User: The target is an archaeal DUF2110 family protein.

Target sequence: MENVYYFEEKERKDVIKILESEQDDFFKRMGFTVRESDLLGSVRKGYFLYLKANSEELDRAEKKLEGLALKKLMGEEKKIISAAFAREEENAACGMGMIFG

Starting nanobody: EVQLVESGGGLVQPGGSLRLSCAASGFDFDFYYMSWVRQAPGKGLEWVATIGLDNDNKDYVDSVKGRFTISRDNAKKSLYLQMNSLRAEDTAVYYCAKGNHIRGTIESRGQGTLVTVSS

A model of the two together, with the target as the first chain:
């Protein structure tokens, strides 16, 4: 399952502080991807945070992010952005397997 | 249990200044955006300011820009609002709140502190 969040440049320092916390390695263990929104073809100016996990882990992640100024993507925009992240992840894994496999 | 205790309100003349304080406990203060909201007599809640996890990320309602400064001290688990050039329309009960206006989720707040701006 997947959740996608949007945040503006002014929020980036605070978002990264939570995602890369030395005191709480939850996001490091679960994994996350952050990309500039224009690199994914969106008209939004900022960043997307992509999380892929089971529903329980996604609910825990959302609780940990609740203090920040993130906007959760829904509907068609979520589908489009999620697909872009999934395609990027698939291409990276395929390329790595070809080189090392 | 979340606890927020506001202080520093009082009676002040137009053009005066006040500094509000909020002592926070019962949650991981350092990891939450914090806000000030206010309620004028007979009116609904109005968002005033929000601060990010440190003192570098601040946002204000237009009517207070240049006059009010939000700040935080994470070591003391405290939130502040420096209010300068006060006007009669700033008269309100001011509340410290956990959360931010972007998500529309100003959830926990204290009992408030009264600011009266009058000649």
């Amino acid at each position: 399952m997947e959740n996608v969040y949007y945040f503006e440049e002014k929020e980036r320092k605070d978002v990264i502080k939570i995602l890369e916390s030395e005191q709480d390695d939850f996001f490091k263990r679960m994994g996350f991807t952050v990309r500039e929104s224009d690199l994914l073809g969106s008209v939004r100016k900022g960043y997307f945070l992509y999380l892929k996990a089971n529903s329980e882990e996604l609910d825990r992640a959302e609780k940990k992010l609740e203090g920040l100024a993130l906007k959760k993507l829904m509907g068609e925009e979520k589908k489009i952005i999620s697909a872009a992240f999934a395609r990027e992840e698939e291409n990276a894994a395929c390329g790595m397997g070809m080189i090392f496999g | 249990e979340v606890q927020l205790v506001e202080s520093g309100g009082g009676l002040v003349q137009p053009g005066g200044s006040l500094r509000l304080s909020c002592a926070a406990s019962g949650f991981d203060f350092d990891f939450y955006y914090m806000s000030w909201v206010r309620q004028a007599p007979g009116k609904g809640l109005e968002w005033v300011a929000t601060i990010g996890l440190d003192n570098d990320n601040k946002d204000y309602v237009d009517s207070v820009k240049g006059r009010f400064t939000i700040s935080r001290d994470n070591a003391k688990k405290s939130l502040y609002l420096q209010m300068n050039s006060l006007r009669a329309e700033d008269t309100a009960v001011y509340y410290c709140a956990k959360g931010n206006h972007i998500r529309g989720t100003i959830e926990s707040r204290g009992q408030g502190t009264l600011v009266t701006v009058s000649s």

Reply: All structures and binding changes discussed here are computed predictions, not experimental observations.

User: The first step is Y33E. The binder's Tyr33, in CDR1, hydrogen-bonds to target Glu11 and Asp14, lies against Asp14 and the Gly67 to Ala69 loop, and pairs backbones with Gly67. True or false: Y33E would cost some binding.

Reply: True, predicted binding drops sharply, and no reliable complex emerges. Glutamate probably fails to fill the ring's space while bringing negative charge toward acidic target residues.

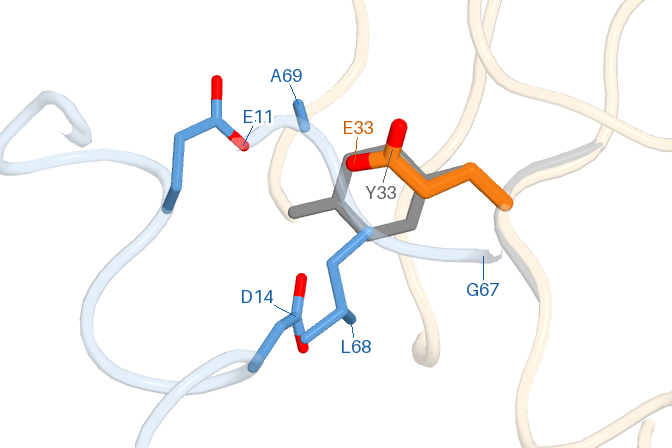
Y33E overlaid on the earlier pose, with the old side chain gray, the new one orange, and target Glu11, Asp14 and Gly67 to Ala69 blue. In every panel, a dashed line is a polar contact in that particular model; some don't hold up in repeat predictions, and the text doesn't count them.

User: In CDR2, binder Asn57 hydrogen-bonds to target Glu11 and to both the backbone and side chain of Lys10. Would you expect N57F to help engagement?

Reply: No, it should hinder engagement greatly. The variant's placement is uncertain, but phenylalanine's side chain cannot make those hydrogen bonds, which may explain the loss.

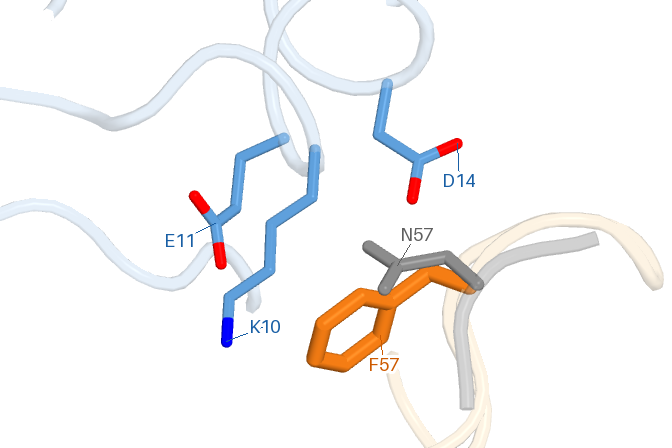
N57F with target Lys10, Glu11 and Asp14.

User: Y33I replaces the binder tyrosine that spans target Glu11, Asp14 and the loop around Leu68. Classify its effect on binding as increased, decreased, or unchanged.

Reply: Decreased, steeply, in the prediction, with no dependable binding arrangement. Hydrophobicity alone seems insufficient, since isoleucine lacks tyrosine's reach and hydroxyl.

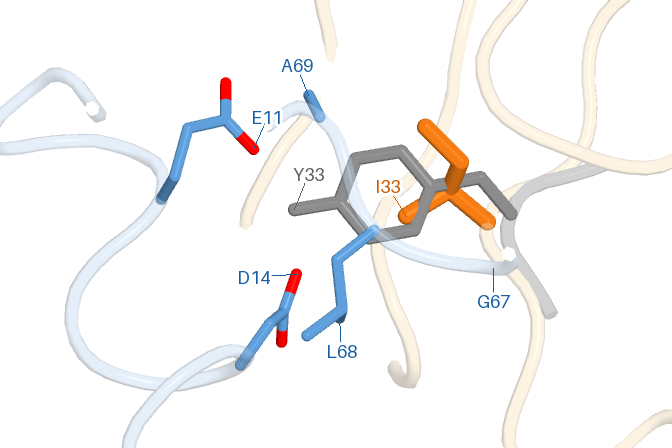
Y33I with target Glu11, Asp14 and Gly67 to Ala69.

User: N57W swaps the asparagine bonded to target Lys10 and Glu11 for tryptophan. Is this a stronger or weaker binder than the current lead?

Reply: Neither, it is predicted to be about on par, so the starting design remains the current lead. Binder Trp57 rests against target Lys10 and Glu11 and hydrogen-bonds to Glu11. Binder Tyr33 loses its own bond to Glu11, while binder Arg103 gains a salt bridge to target Glu62. Unlike phenylalanine, tryptophan can donate a hydrogen bond, which may matter more here than size.

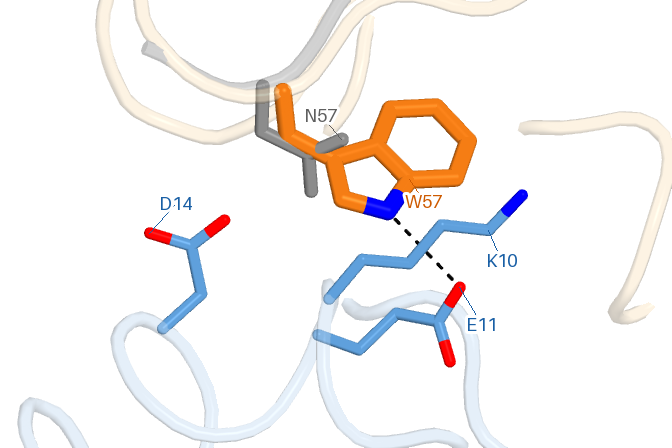
N57W with target Lys10, Glu11 and Asp14.

User: N57D puts an acid in place of that same amide bonded to target Lys10 and Glu11. True or false: it would cost some binding.

Reply: True, much of the predicted binding is lost, and the docking is unresolved. Aspartate keeps the shape but loses the donor, and target Glu11 probably repels it.

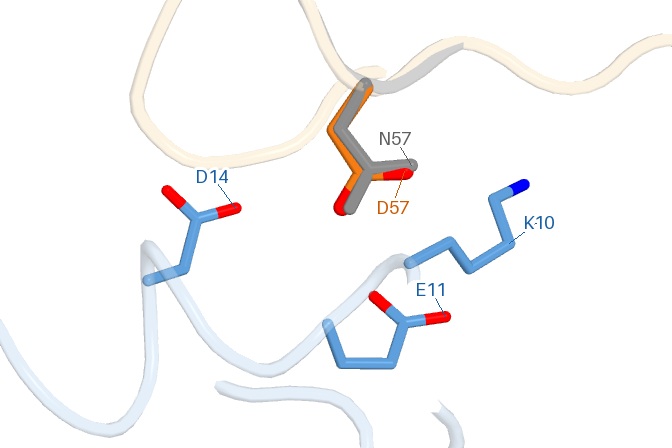
N57D overlaid on the earlier pose, with target Lys10, Glu11 and Asp14.

User: Binder Leu53, in CDR2, nestles against target Asp14, Ile18 and Leu68, and its backbone hydrogen-bonds to Asp14. Would you expect L53R to help?

Reply: No, it should hinder binding severely. There is no trustworthy structure to inspect, but a long, charged side chain likely suits this partly hydrophobic patch poorly.

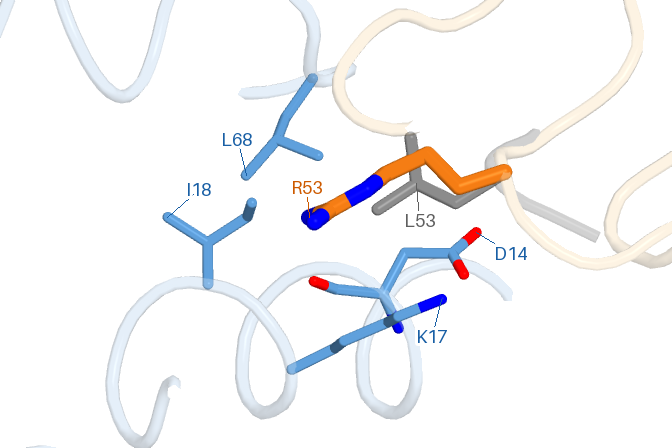
L53R overlaid on the earlier pose, with target Asp14, Lys17, Ile18 and Leu68.

User: Binder Phe31, in CDR1, leans on target Ile18. Is binding increased, decreased, or unchanged by F31M?

Reply: Decreased, by a wide predicted margin, and the new contacts are uncertain. Flexible methionine may cover the target's Ile18 less well than a flat, rigid ring.

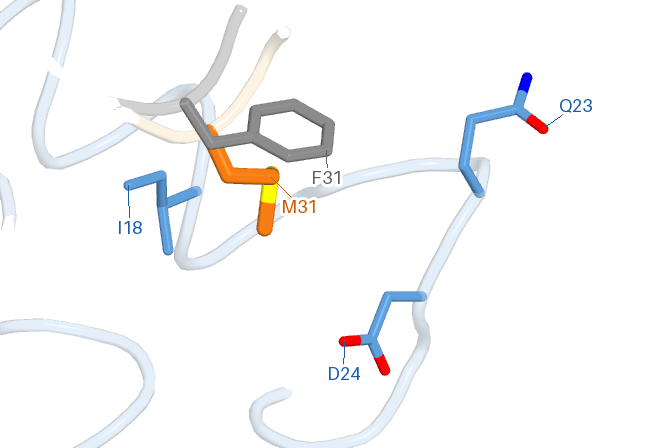
F31M with target Ile18, Gln23 and Asp24.

User: Binder Asp56, in CDR2, forms a salt bridge with target Lys13. Is the D56Y variant stronger or weaker than the current lead?

Reply: Far weaker, as modelled, with no settled position on the target. Losing the charge pairing is the likely cause.

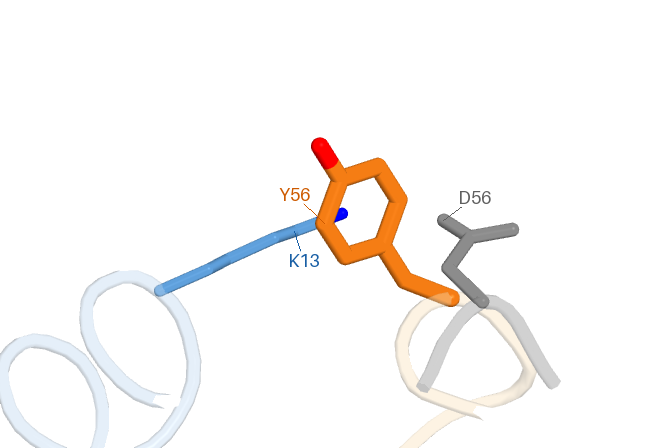
D56Y with target Lys13.

User: Binder Tyr32, in CDR1, hydrogen-bonds to target Glu66 and lies along Glu66 and Gly67. True or false: Y32E would cost some binding.

Reply: True, the computed loss is large, and no convincing complex forms. The mutation removes the ring and its hydroxyl, and probably sets one carboxylate against another.

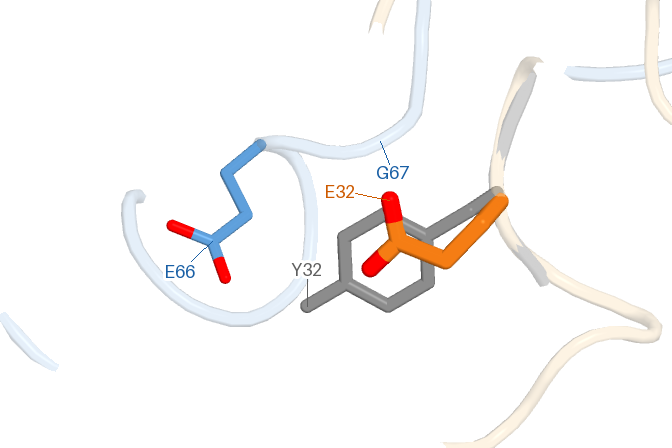
Y32E overlaid on the earlier pose, with target Glu66 and Gly67.

User: Binder Gly52, in CDR2, only grazes target Asp14. Would you expect G52L to help engagement?

Reply: No, it should hinder engagement badly. The variant cannot be placed reliably, and so faint a contact explains little. Leucine may crowd the interface or distort CDR2.

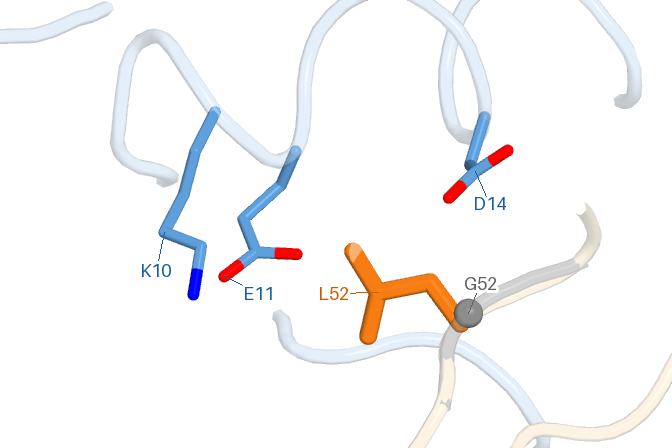
G52L overlaid on the earlier pose, with target Lys10, Glu11 and Asp14.

User: Binder Asp54, in CDR2, makes a salt bridge with target Lys13 but sits near the like-charged Asp14. Classify binding after D54F as increased, decreased, or unchanged.

Reply: Decreased, heavily, according to the prediction, which leaves the binding geometry unclear. The salt bridge seems to be worth more than any relief from repulsion.

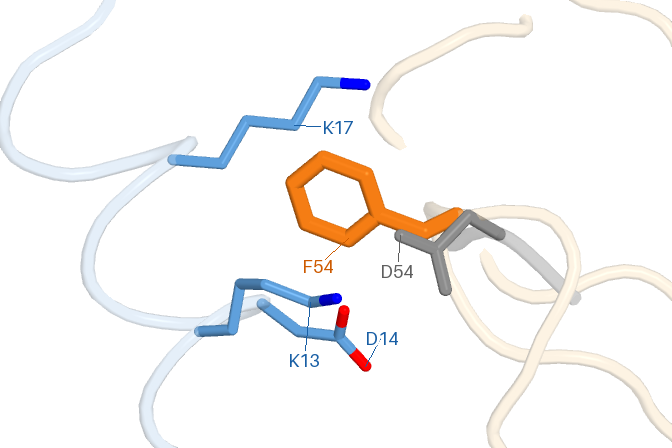
D54F with target Lys13, Asp14 and Lys17.

User: In CDR3, binder Asn100 hydrogen-bonds to the backbone of target Leu68 and rests on Ala69. Is the N100S variant stronger or weaker than the current lead?

Reply: Stronger, as predicted, and it becomes the current lead. Binder Ser100 only brushes target Ala69, and binder Ile102 loses its packing there, so the contacts do not explain the gain. A smaller residue may let CDR3 settle more comfortably.

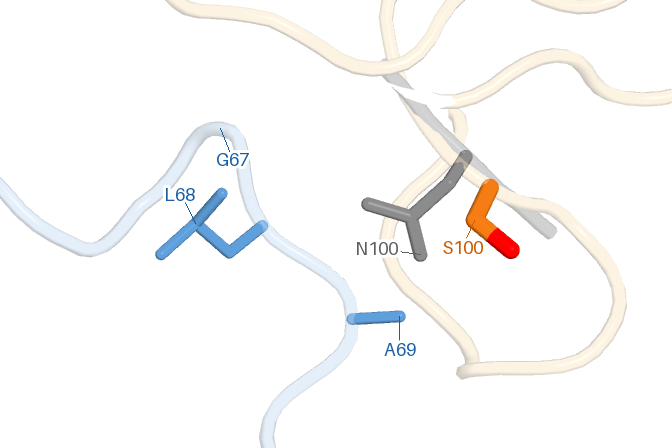
N100S with target Gly67, Leu68 and Ala69.

User: With N100S carried forward, F31V replaces the binder ring lying on target Ile18. True or false: this would cost some binding.

Reply: True, modelled binding falls a long way, without a credible docked structure. Valine and methionine both fall short, suggesting that this position needs the broad aromatic surface.

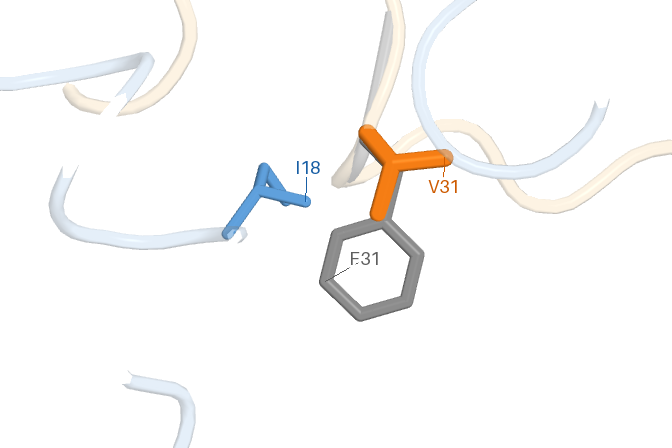
F31V overlaid on the earlier pose, with target Ile18.

User: Binder Asp59, in CDR2, has only glancing contact with target Lys10. Would you expect D59Y to help?

Reply: No, it is expected to hurt greatly, and the variant's placement is doubtful. That light contact hardly accounts for it, though longer-range attraction to the lysine may be lost, or tyrosine may be too bulky.

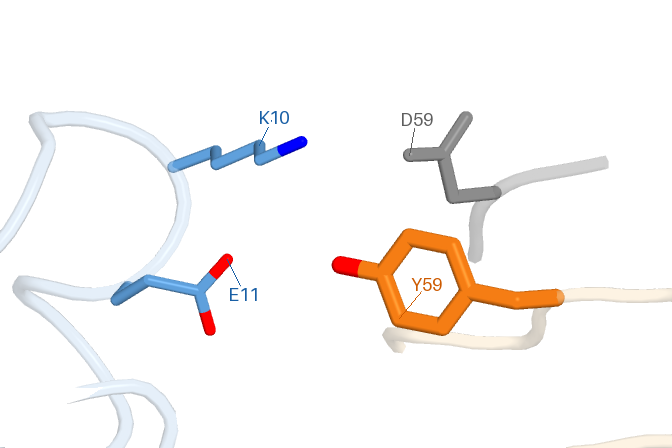
D59Y with target Lys10 and Glu11.

User: In the current lead, binder Asn57 hydrogen-bonds to target Glu11, Asp14 and the Lys10 backbone. Classify binding after N57D in this background as increased, decreased, or unchanged.

Reply: Decreased, again sharply, with no clear predicted arrangement. Having serine at binder position 100 apparently does nothing to make an acid acceptable beside the target's carboxylates.

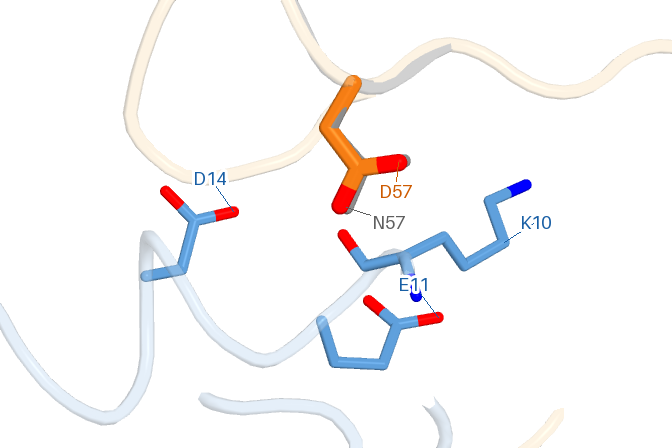
N57D overlaid on the earlier pose, with target Lys10, Glu11 and Asp14.

User: D54Y replaces the binder aspartate paired with target Lys13 and close to Asp14. Is this variant stronger or weaker than the current lead?

Reply: Much weaker in the prediction, and its contacts cannot be assigned. Tyrosine offers a hydroxyl that phenylalanine lacks, but that seems no substitute for negative charge.

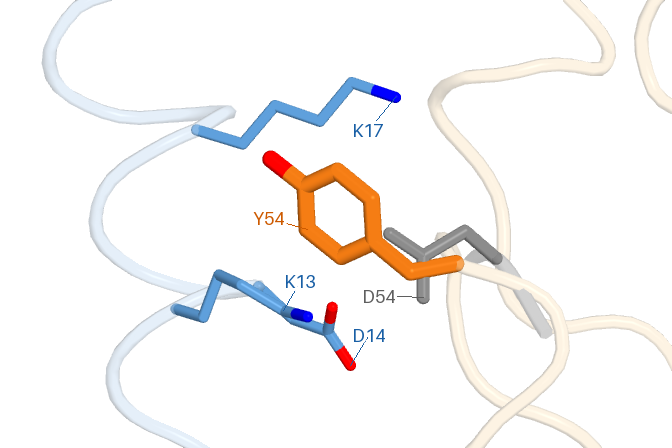
D54Y with target Lys13, Asp14 and Lys17.

User: Binder Arg103, in CDR3, lies against target Glu66 in the starting design but only skims Ala69 in the current lead. True or false: R103S would cost some binding.

Reply: False; it gains predicted binding and joins N100S in the current lead. Binder Ser103 lightly touches target Leu68, Ala69 and Leu70, and binder Ile102 regains its packing against Ala69. Trimming a long, little-used side chain may help CDR3 fit this target loop.

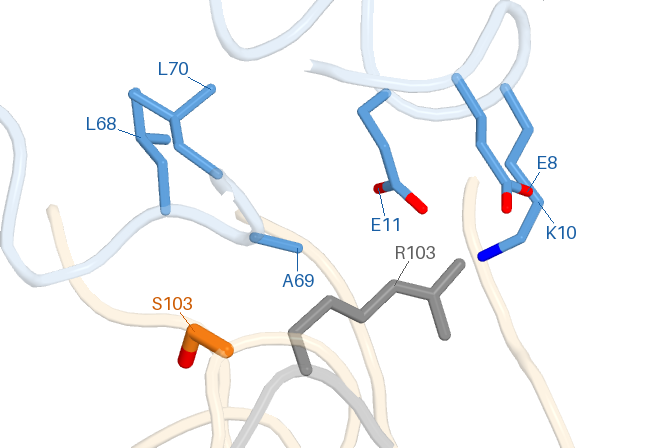
R103S with target Glu8, Lys10, Glu11 and Leu68 to Leu70.

User: D54N neutralizes the binder aspartate that bridges to target Lys13 near Asp14. Would you expect it to help engagement?

Reply: No, it should hinder engagement greatly. Binder Asn54 hydrogen-bonds to target Lys17, and binder Asp59 gains a salt bridge to target Lys10, but position 54 loses its bridge to Lys13. Since asparagine nearly matches aspartate in size, charge is probably what all the replacements here lack.

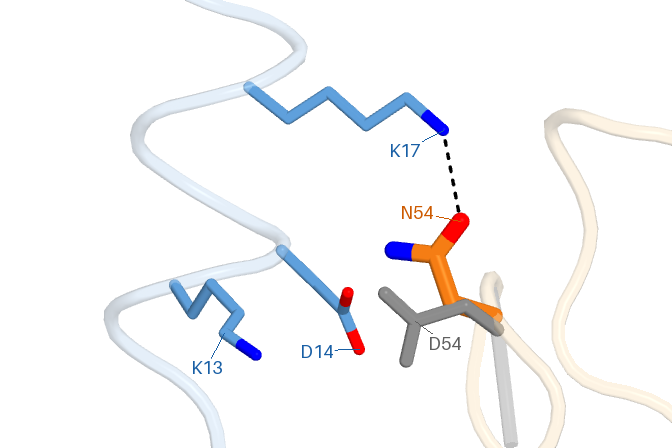
D54N with target Lys13, Asp14 and Lys17.

User: With both serines present, L53R replaces the binder leucine seated on target Asp14, Ile18 and Leu68. Is this variant stronger or weaker than the current lead?

Reply: Far weaker, as computed. Binder Arg53 forms a salt bridge with target Asp14 but approaches the positive Lys17. Binder Asp54 and Asp59 gain bridges to target Lys17 and Lys10, respectively, while binder Asp56 nears target Asp14 and binder Asn57 loses its bond to target Glu11. The added ion pairs apparently cannot repay the lost packing and new repulsions.

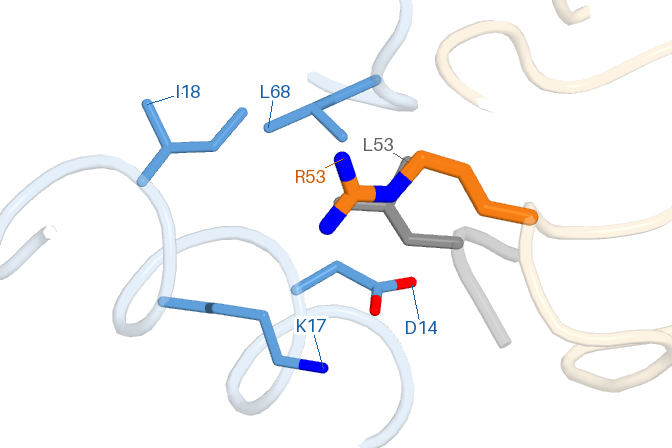
L53R with target Asp14, Lys17, Ile18 and Leu68.

User: Which design comes out best overall?

Reply: N100S+R103S, which is predicted to bind far better than the start, with moderate confidence in its modelled interface.

Its sequence: EVQLVESGGGLVQPGGSLRLSCAASGFDFDFYYMSWVRQAPGKGLEWVATIGLDNDNKDYVDSVKGRFTISRDNAKKSLYLQMNSLRAEDTAVYYCAKGSHISGTIESRGQGTLVTVSS

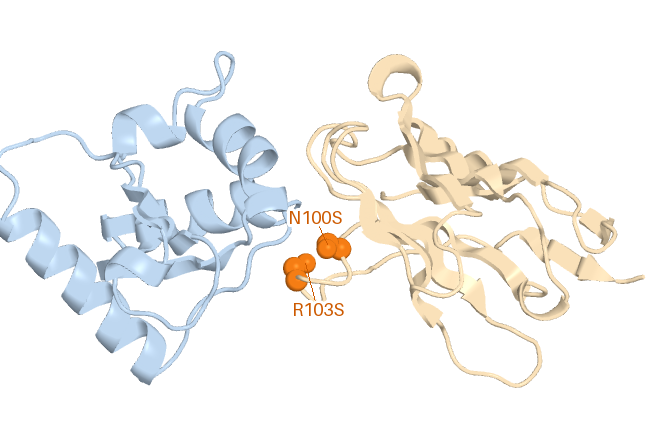
The whole final complex, with the target pale blue, the binder pale orange, and the N100S+R103S side chains as orange spheres.

User: What does this target want from a binder?

Reply: The predictions favor an aromatic CDR1. Binder Phe31 covers target Ile18, binder Tyr32 bonds to target Glu66, and binder Tyr33 links the target's helical Glu11 and Asp14 to its Gly67 to Ala69 loop.

In the binder's CDR2, they favor tiny Gly52, hydrophobic Leu53 against target Ile18 and Leu68, and aspartates at 54 and 56 facing target Lys13, with aspartate also kept at 59. Position 57 seems to need a hydrogen-bond donor for target Glu11, with asparagine and tryptophan about equal.

In CDR3, they favor small serines at 100 and 103, with binder Ser100 now resting on target Ala69 and binder Ile102 on target Ala69 and Lys71.

They argue against acids at binder positions 32, 33 and 57, phenylalanine at 57, arginine at 53, added bulk at 52 or 59, and giving up the CDR1 rings or the charges that pair with target Lys13.